# Nanobody design against the NADH:ubiquinone oxidoreductase 24 kD subunit

The target is the NADH:ubiquinone oxidoreductase 24 kD subunit from Desulfomonile tiedjei.

Target sequence: MRVITVCVGSACHLKGSHEIIDYFKKAIKDARLDSEVELKGTFCMDKCTEGVNILIDEDPFHASSVDDAHQIFQTEILQKRK

Starting nanobody, numbered sequentially along its chain like the target: QVQLQESGGGLVQAGGSLRLSCAASGTIYNILSDGWYRQAPGKERELVAGISKDGRTVYADSVKGRFTISRDNAKNTVYLQMNSLKPEDTAVYYCAVIAFPDPDGTEMSLYWGQGTQVTVSS

Computed backbone of the complex, before any changes:
């Protein structure tokens, strides 16, 4: 089981984190990974000068857009499937 | 259709304590995290404390050691114990919840309470 955690933090990231969560929900469903990938949201202390904080398992990433989240999903989830 | 009701705000002298409560009700599929935000006049809303479903907590540096977030899962209620209060803690405090309304839903749901005023006099 792989875990994607999207951070909801400061006001500057509230909209972006919402959009990224919606993207990941759809991407997991479309790839039929519902039983292999868990999506979580959590509150965290973030910085407005960085993108939205994302963890895949324990590895940190930043996404400033849904396009960034798409690239992360491709490289870290889809290209690393068994 | 989550409804959040804050309580426990009020007027207190510096050095005092307050305990805020936020009860969640309505149709909720899965609560993933609870949090408290605050907004002072003329300032942006800021995250004060958060607690995840597994019990992990985060705190703003300005409140560490003075505030404690906790959750009663049986009551779907989150608490913020505020000790050693300072005038700079004066703000409207908002409860926030991250939840998914159902497994087939397309929207992450960040739910907000109406806010409760905390006023700390010097």
């Amino acid at each position: 089981m792989r875990v994607i955690t999207v951070c909801v933090g400061s006001a500057c990231h509230l909209k972006g984190s919402h959009e990224i969560i919606d993207y990941f929900k759809k991407a997991i469903k479309d790839a039929r990974l519902d039983s292999e990938v868990e999506l979580k949201g959590t509150f965290c202390m973030d910085k407005c000068t960085e993108g939205v904080n994302i963890l895949i398992d324990e590895d940190p990433f930043h996404a400033s857009s849904v396009d960034d989240a798409h690239q992360i999903f491709q490289t870290e989830i889809l290209q690393k499937r068994k | 259709q989550v409804q959040l009701q804050e309580s426990g705000g009020g007027l207190v002298q510096a050095g005092g304590s307050l305990r805020l409560s936020c009860a969640a009700s309505g149709t909720i599929y899965n609560i993933l995290s609870d949090g408290w935000y605050r907004q002072a006049p003329g300032k942006e809303r800021e995250l004060v404390a958060g607690i995840s479903k597994d019990g992990r907590t985060v705190y703003a540096d300005s409140v560490k050691g003075r505030f404690t977030i906790s959750r009663d899962n049986a009551k779907n209620t989150v608490y913020l114990q505020m000790n050693s209060l300072k005038p700079e803690d004066t703000a409207v405090y908002y409860c926030a919840v991250i939840a998914f309304p159902d497994p087939d839903g397309t929207e992450m749901s960040l739910y907000w309470g109406q806010g409760t005023q905390v006023t700390v006099s010097s």

All structures and binding effects here are computed, and would take experiments to confirm.

## CDR1 and CDR3 along the target's strands

Trial 1, Leu32Asp/Met108Ile/Ser109Glu, comes out ahead in the prediction and becomes the working design. In CDR1, Asp32 still rests against target Lys40 and adds a hydrogen bond to the Gly41 backbone. In CDR3, Ile108 keeps methionine's contact with target Ile21, adds Leu39 and Lys40, and hydrogen-bonds through its backbone to Lys25. Glu109 forms a salt bridge with that lysine, where serine had no steady partner. Any of these could contribute.

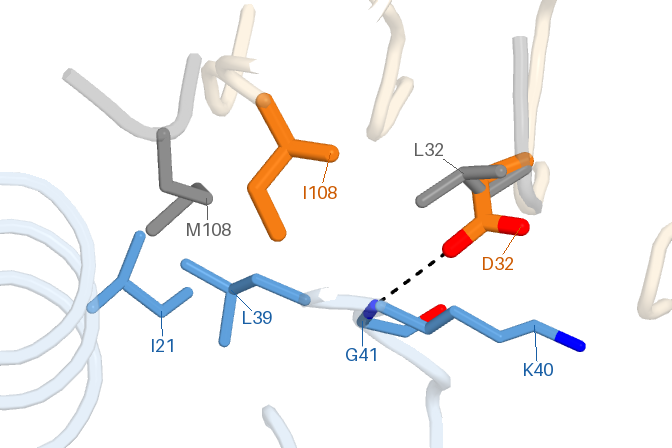
Met108Ile and Leu32Asp, with old side chains gray, new ones orange, and target Ile21, Leu39, Lys40 and Gly41 blue. Each close-up shows one of several predicted models, with close polar atoms joined by dashes; the description keeps to bonds found in a majority of the models.

Trial 2, Val58Met/Ile98Gln, ranks far worse and is dropped. In the working design, Val58 lies against target Met45, and Ile98 against Val8, Gly41, Thr42 and Phe43. The variant cannot be placed reliably, but burying a polar amide in that largely nonpolar patch is a plausible cost.

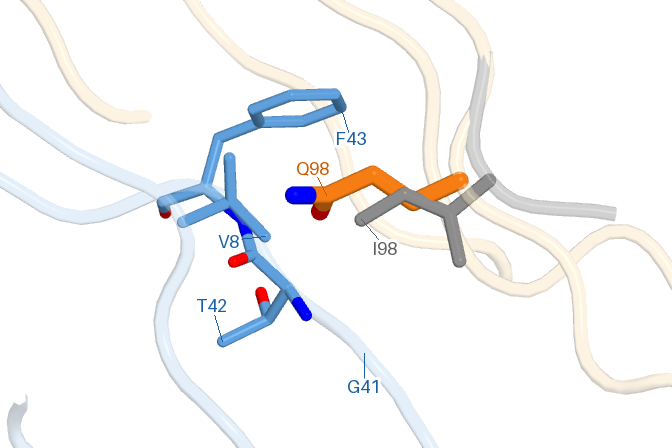
Ile98Gln, overlaid on the earlier pose, with target Val8, Gly41, Thr42 and Phe43.

With Ser33Ala/Lys53Gly in trial 3, computed binding goes up, and both mutations carry forward. Ala33 gives up serine's hydrogen bond to the target Gly41 backbone but contacts Thr42 as well as Phe43, suggesting that a small nonpolar group suffices. Position 53 in CDR2 has no lasting contact either way, though an indirect contribution is possible.

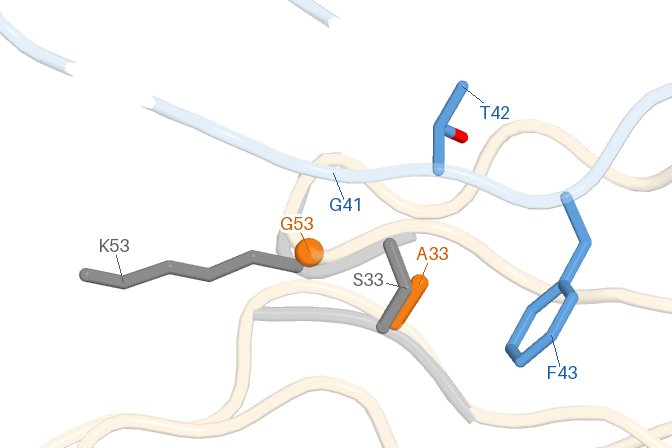
Ser33Ala and Lys53Gly with target Gly41, Thr42 and Phe43.

## Around target Phe43

Trial 4, Gly35Ser/Gly50Asn, gives a far poorer predicted binder and is discarded. Both glycines just graze target Phe43, so their lack of side chains may leave room for its ring. The variant has no trustworthy pose to confirm this.

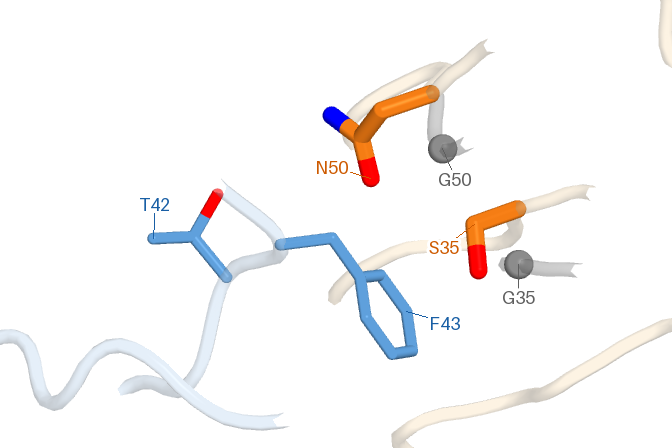
Gly50Asn and Gly35Ser with target Thr42 and Phe43.

Gly35Lys/Phe100Tyr, trial 5, falls far behind in the prediction and is not kept. The complex is too uncertain to read. A long, charged side chain beside target Phe43 seems more disruptive than a hydroxyl on binder Phe100, which only brushes target Leu39, but the effects are not separated.

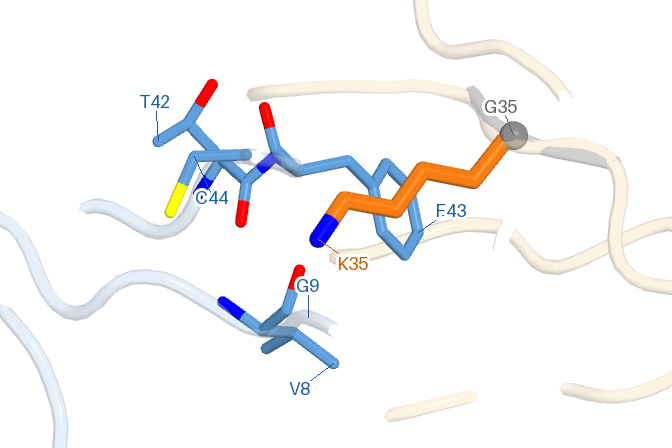
Gly35Lys, overlaid on the earlier pose, with target Val8, Gly9, Thr42, Phe43 and Cys44.

Trial 6 makes Ile98Leu alone and ranks worse, so isoleucine stays. Leucine reaches the same target residues: Val8, Gly41, Thr42 and Phe43. The contacts do not explain the loss; isoleucine's branching near the backbone may simply fit better.

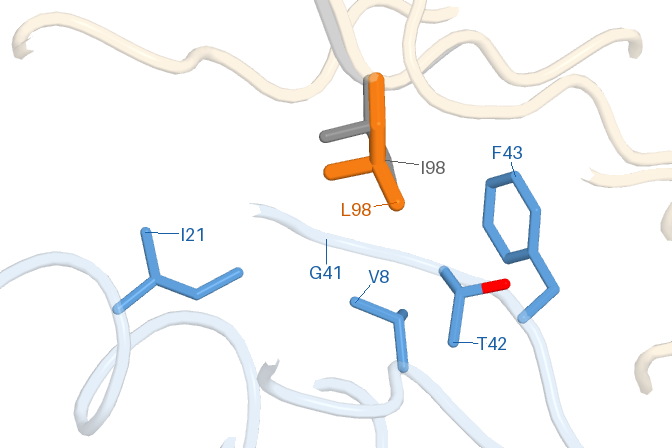
Ile98Leu with target Val8, Ile21, Gly41, Thr42 and Phe43.

In trial 7, Ala96Leu/Leu110Ile, computed binding goes down and the pair is dropped. Position 96 stays on target Phe43, while 110 leaves it for His18. Binder Val58 picks up the Phe43 ring, and binder Ala33 loses target Thr42. Extra bulk or altered branching may be shifting the fit.

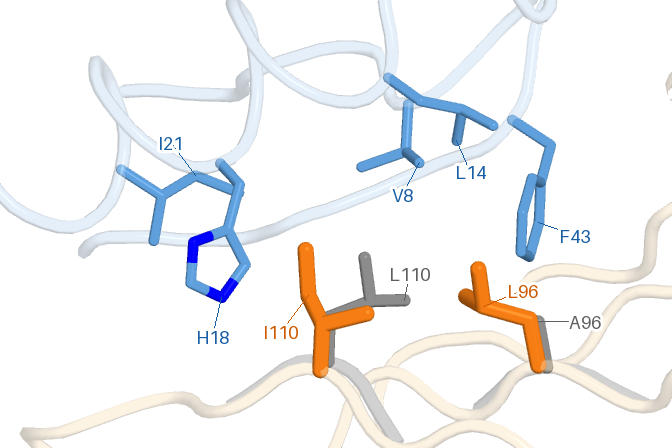
Leu110Ile and Ala96Leu with target Val8, Leu14, His18, Ile21 and Phe43.

Trial 8, Ala99Ile, is much less likely to bind, by the model, and alanine remains. Neither residue has a steady target contact, yet binder Asp32 loses target Lys40 and binder Leu47 loses target Gly9. The larger side chain perhaps disturbs how CDR3 sits against the rest of the nanobody.

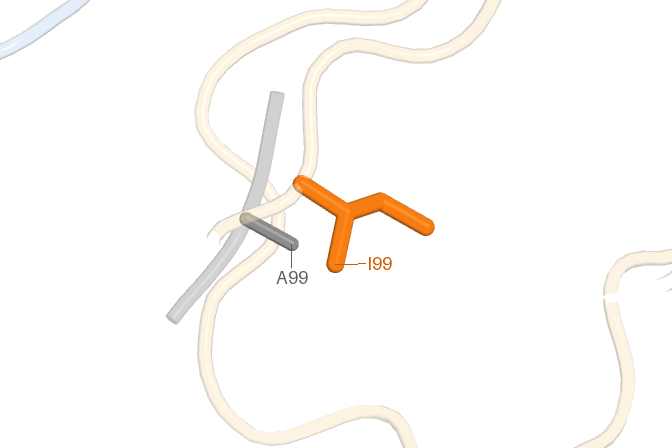
Ala99Ile, with no target residue near enough to draw.

## The CDRs, from target Met45 to Lys25

Val58Ser/Tyr59Leu ranks about level in trial 9 and is not adopted. Valine's packing against target Met45 gives way to glancing contacts with Phe43, Cys44 and Met45, while position 59 skims Met45 either way. This edge of CDR2 appears tolerant.

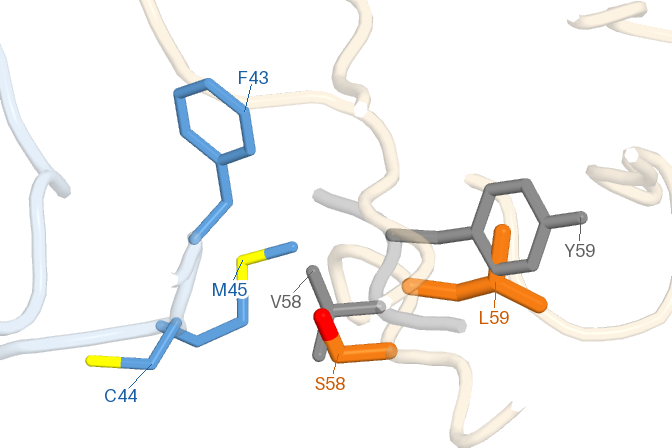
Val58Ser and Tyr59Leu with target Phe43, Cys44 and Met45.

Trial 10, Glu107His, leaves computed binding about the same, and the working design stands. A salt bridge to Lys29 on the target helix is exchanged for a faint contact with Lys25, so that bridge seems dispensable.

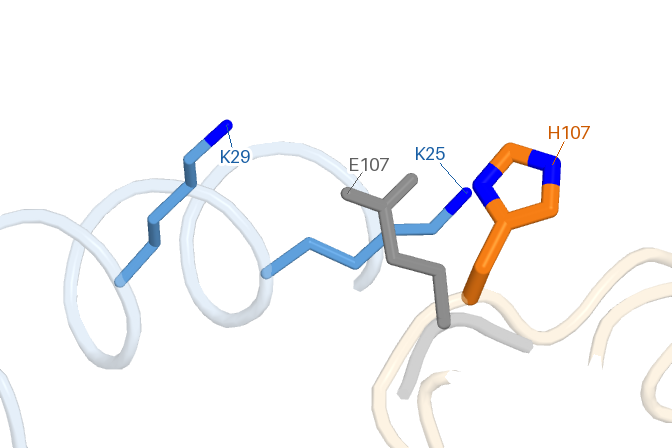
Glu107His with target Lys25 and Lys29.

Trial 11, Gly50Tyr/Leu110Ile, ranks far worse and is discarded. Tyr50 lies against target Phe43 and Met45, and Ile110 keeps Phe43. However, framework Tyr37 loses its hydrogen bond to the target Gly9 backbone and its contact with Leu14, and binder Ala33 loses target Thr42. The added ring may wedge the surfaces apart.

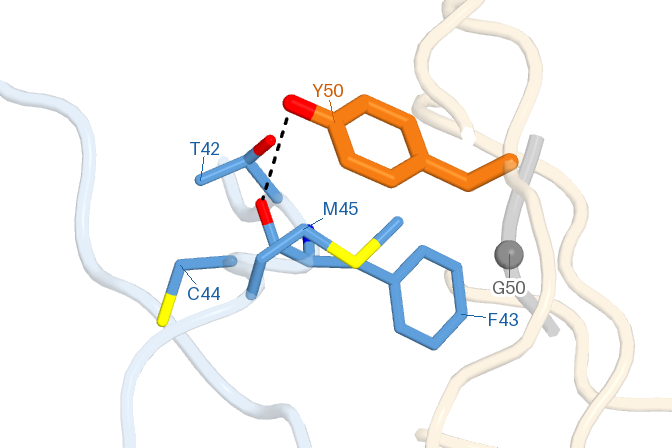
Gly50Tyr with target Thr42, Phe43, Cys44 and Met45.

Gly105Arg/Glu107His, trial 12, comes out roughly even in the prediction and is not retained. Arg105 forms a salt bridge with target Glu38, where glycine had no steady contact, and His107 trades the bridge to target Lys29 for a hydrogen bond to Lys25. Such polar pairs compete with water and may gain little overall.

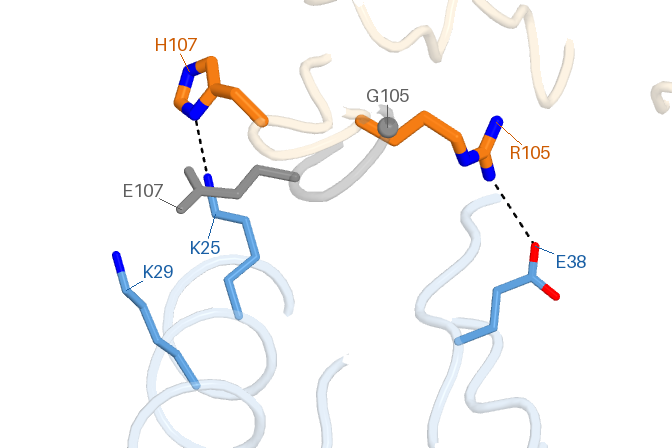
Glu107His and Gly105Arg with target Lys25, Lys29 and Glu38.

With Asp34Ile in trial 13, computed binding goes down sharply, so aspartate stays. Both residues merely graze target Phe43, leaving the drop unexplained by contacts. Isoleucine might alter the shape of CDR1.

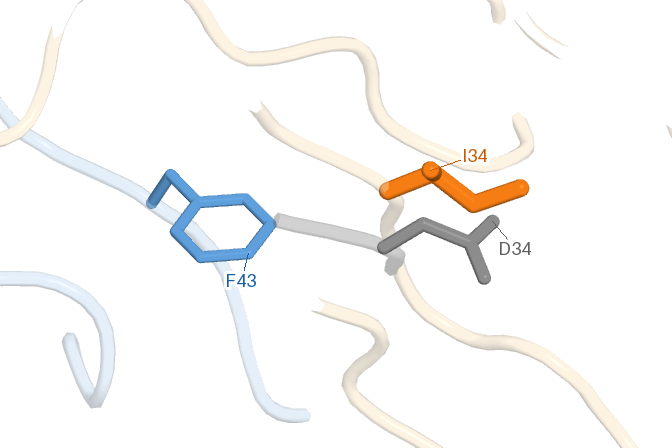
Asp34Ile with target Phe43.

Trial 14, Phe100Met/Gly105Arg, yields a better predicted binder and the new working design. Position 100 loses its slight contact with target Leu39, neither new residue engages the target steadily, and binder Leu47 loses target Gly9. These contacts do not account for the gain, which may reflect CDR3 conformation.

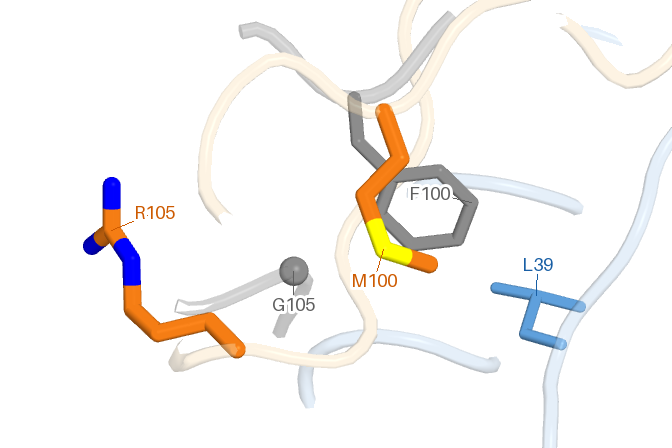
Gly105Arg and Phe100Met with target Leu39.

## The target's Glu38 to Phe43 strand and neighboring helix

Trial 15, Gly50Leu/Glu109Thr/Leu110Asp, ranks far worse and is dropped. No reliable pose emerges. The mutations add bulk near target Phe43, remove the charge paired with target Lys25, and replace a leucine lying against the Phe43 ring with a carboxylate. Each could hurt.

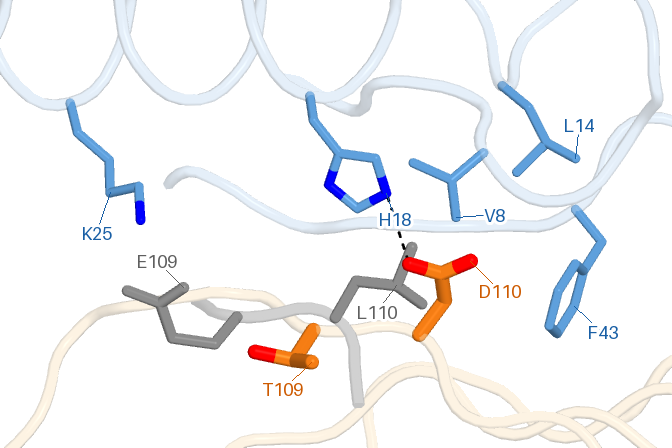
Leu110Asp and Glu109Thr with target Val8, Leu14, His18, Lys25 and Phe43.

Asp32Gly/Ile108Pro in trial 16 is far less likely to bind, by the model, and is set aside. Its placement is uncertain. Glycine removes the side chain at target Lys40 and Gly41, while proline constrains the backbone where isoleucine meets target Ile21, Leu39 and Lys40. Either could loosen the hold on this strand.

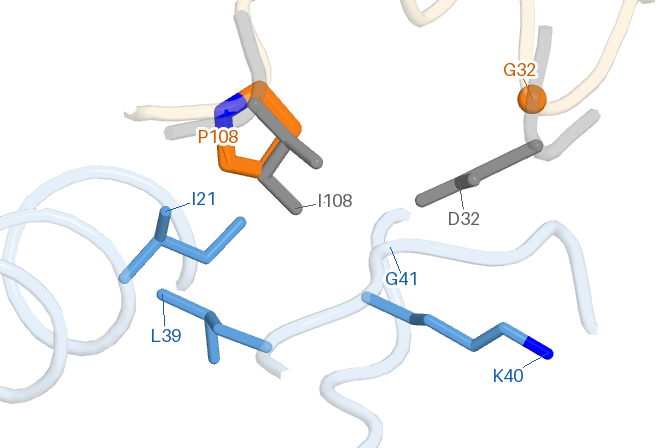
Ile108Pro and Asp32Gly with target Ile21, Leu39, Lys40 and Gly41.

Trial 17, Asp32Thr/Gly50Ser, comes out far behind in the prediction and is not kept. Thr32 loses the packing on target Lys40 and the hydrogen bond to Gly41. Ser50 presses on target Phe43, while binder Ala33 and Ile98 lose target Thr42 and Val8, respectively. A new backbone hydrogen bond from framework Arg45 to target Ala11, and contact between binder Arg105 and target Glu38, apparently cannot compensate.

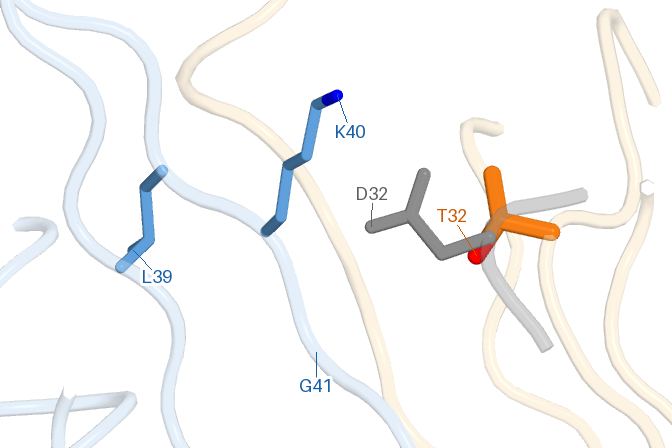
Asp32Thr with target Leu39, Lys40 and Gly41.

Trial 18 makes Glu107His again, ranks far better and becomes the working design. His107 gives up the bridge to target Lys29 and lies against Lys25, which loses its polar bonds to binder Ile108 and Glu109. Binder Arg105 now rests on target Glu38 and pairs backbone to backbone with Leu39, suggesting that CDR3 settles along the strand. This variant differs from that of trial 12 only by Met100, so the benefit of the combination depends on that residue.

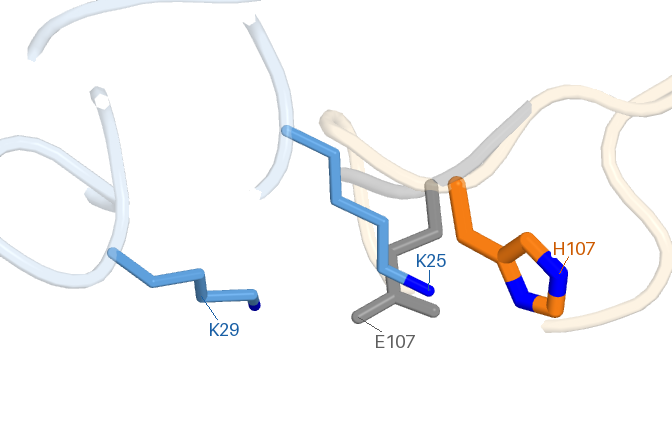
Glu107His with target Lys25 and Lys29.

In trial 19, Asp34Ser/Ser52Asn/Tyr59Phe, computed binding holds about steady and the working design is unchanged. Where serine only skimmed target Thr42, Asn52 packs against it and hydrogen-bonds to both it and the Phe43 backbone. Positions 34 and 59 still graze target Phe43 and Met45, respectively. The new bonds may only repay the cost of displacing water.

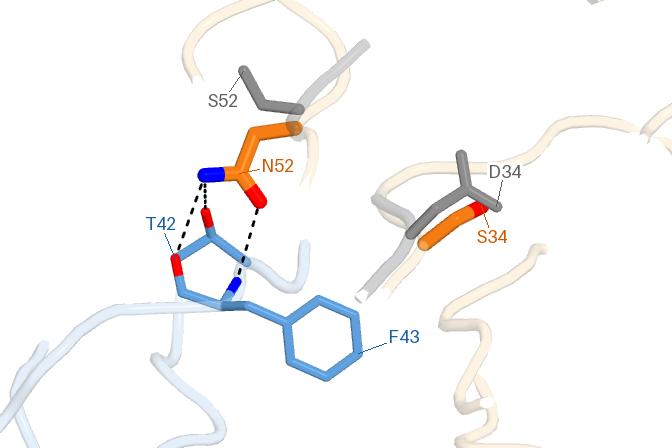
Ser52Asn and Asp34Ser with target Thr42 and Phe43.

## The whole interface

The best design is that of trial 18, a far better predicted binder than the start, with a confidently modelled interface. It carries Leu32Asp/Ser33Ala/Lys53Gly/Phe100Met/Gly105Arg/Glu107His/Met108Ile/Ser109Glu.

Final sequence: QVQLQESGGGLVQAGGSLRLSCAASGTIYNIDADGWYRQAPGKERELVAGISGDGRTVYADSVKGRFTISRDNAKNTVYLQMNSLKPEDTAVYYCAVIAMPDPDRTHIELYWGQGTQVTVSS

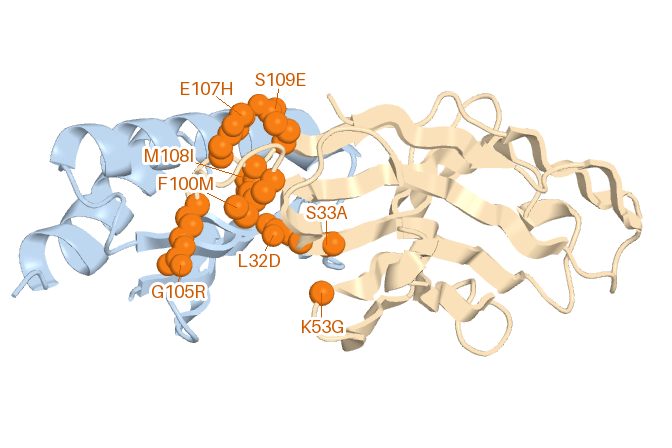
The final complex, with the target pale blue, the binder pale orange and side chains that differ from the start as orange spheres.

The predictions favor a close, largely nonpolar pocket for target Phe43, built from binder Ala33, Tyr37, Leu47, Ala96, Ile98 and Leu110, with isoleucine preferred over leucine at 98. Around it, binder Val58 and Ala60 cover target Met45, Trp112 meets target Leu14, and Asp32 hydrogen-bonds to the target Gly41 backbone.

In CDR3, they favor hydrophobic Ile108 between target Ile21 and Leu39, and Met100, Arg105 and His107 as a set. In the final model, Arg105 forms a salt bridge with target Glu38, His107 lies on target Lys25, and binder Asp104 and Thr106 offer polar partners to target Lys29.

They disfavor isoleucine at binder positions 34 and 99, despite little direct contact there. Every variant that replaces Gly35, Gly50 or Asp32, puts a polar residue at 98 or 110, or puts proline at 108 also ranks far worse, although none of those mutations is tested alone.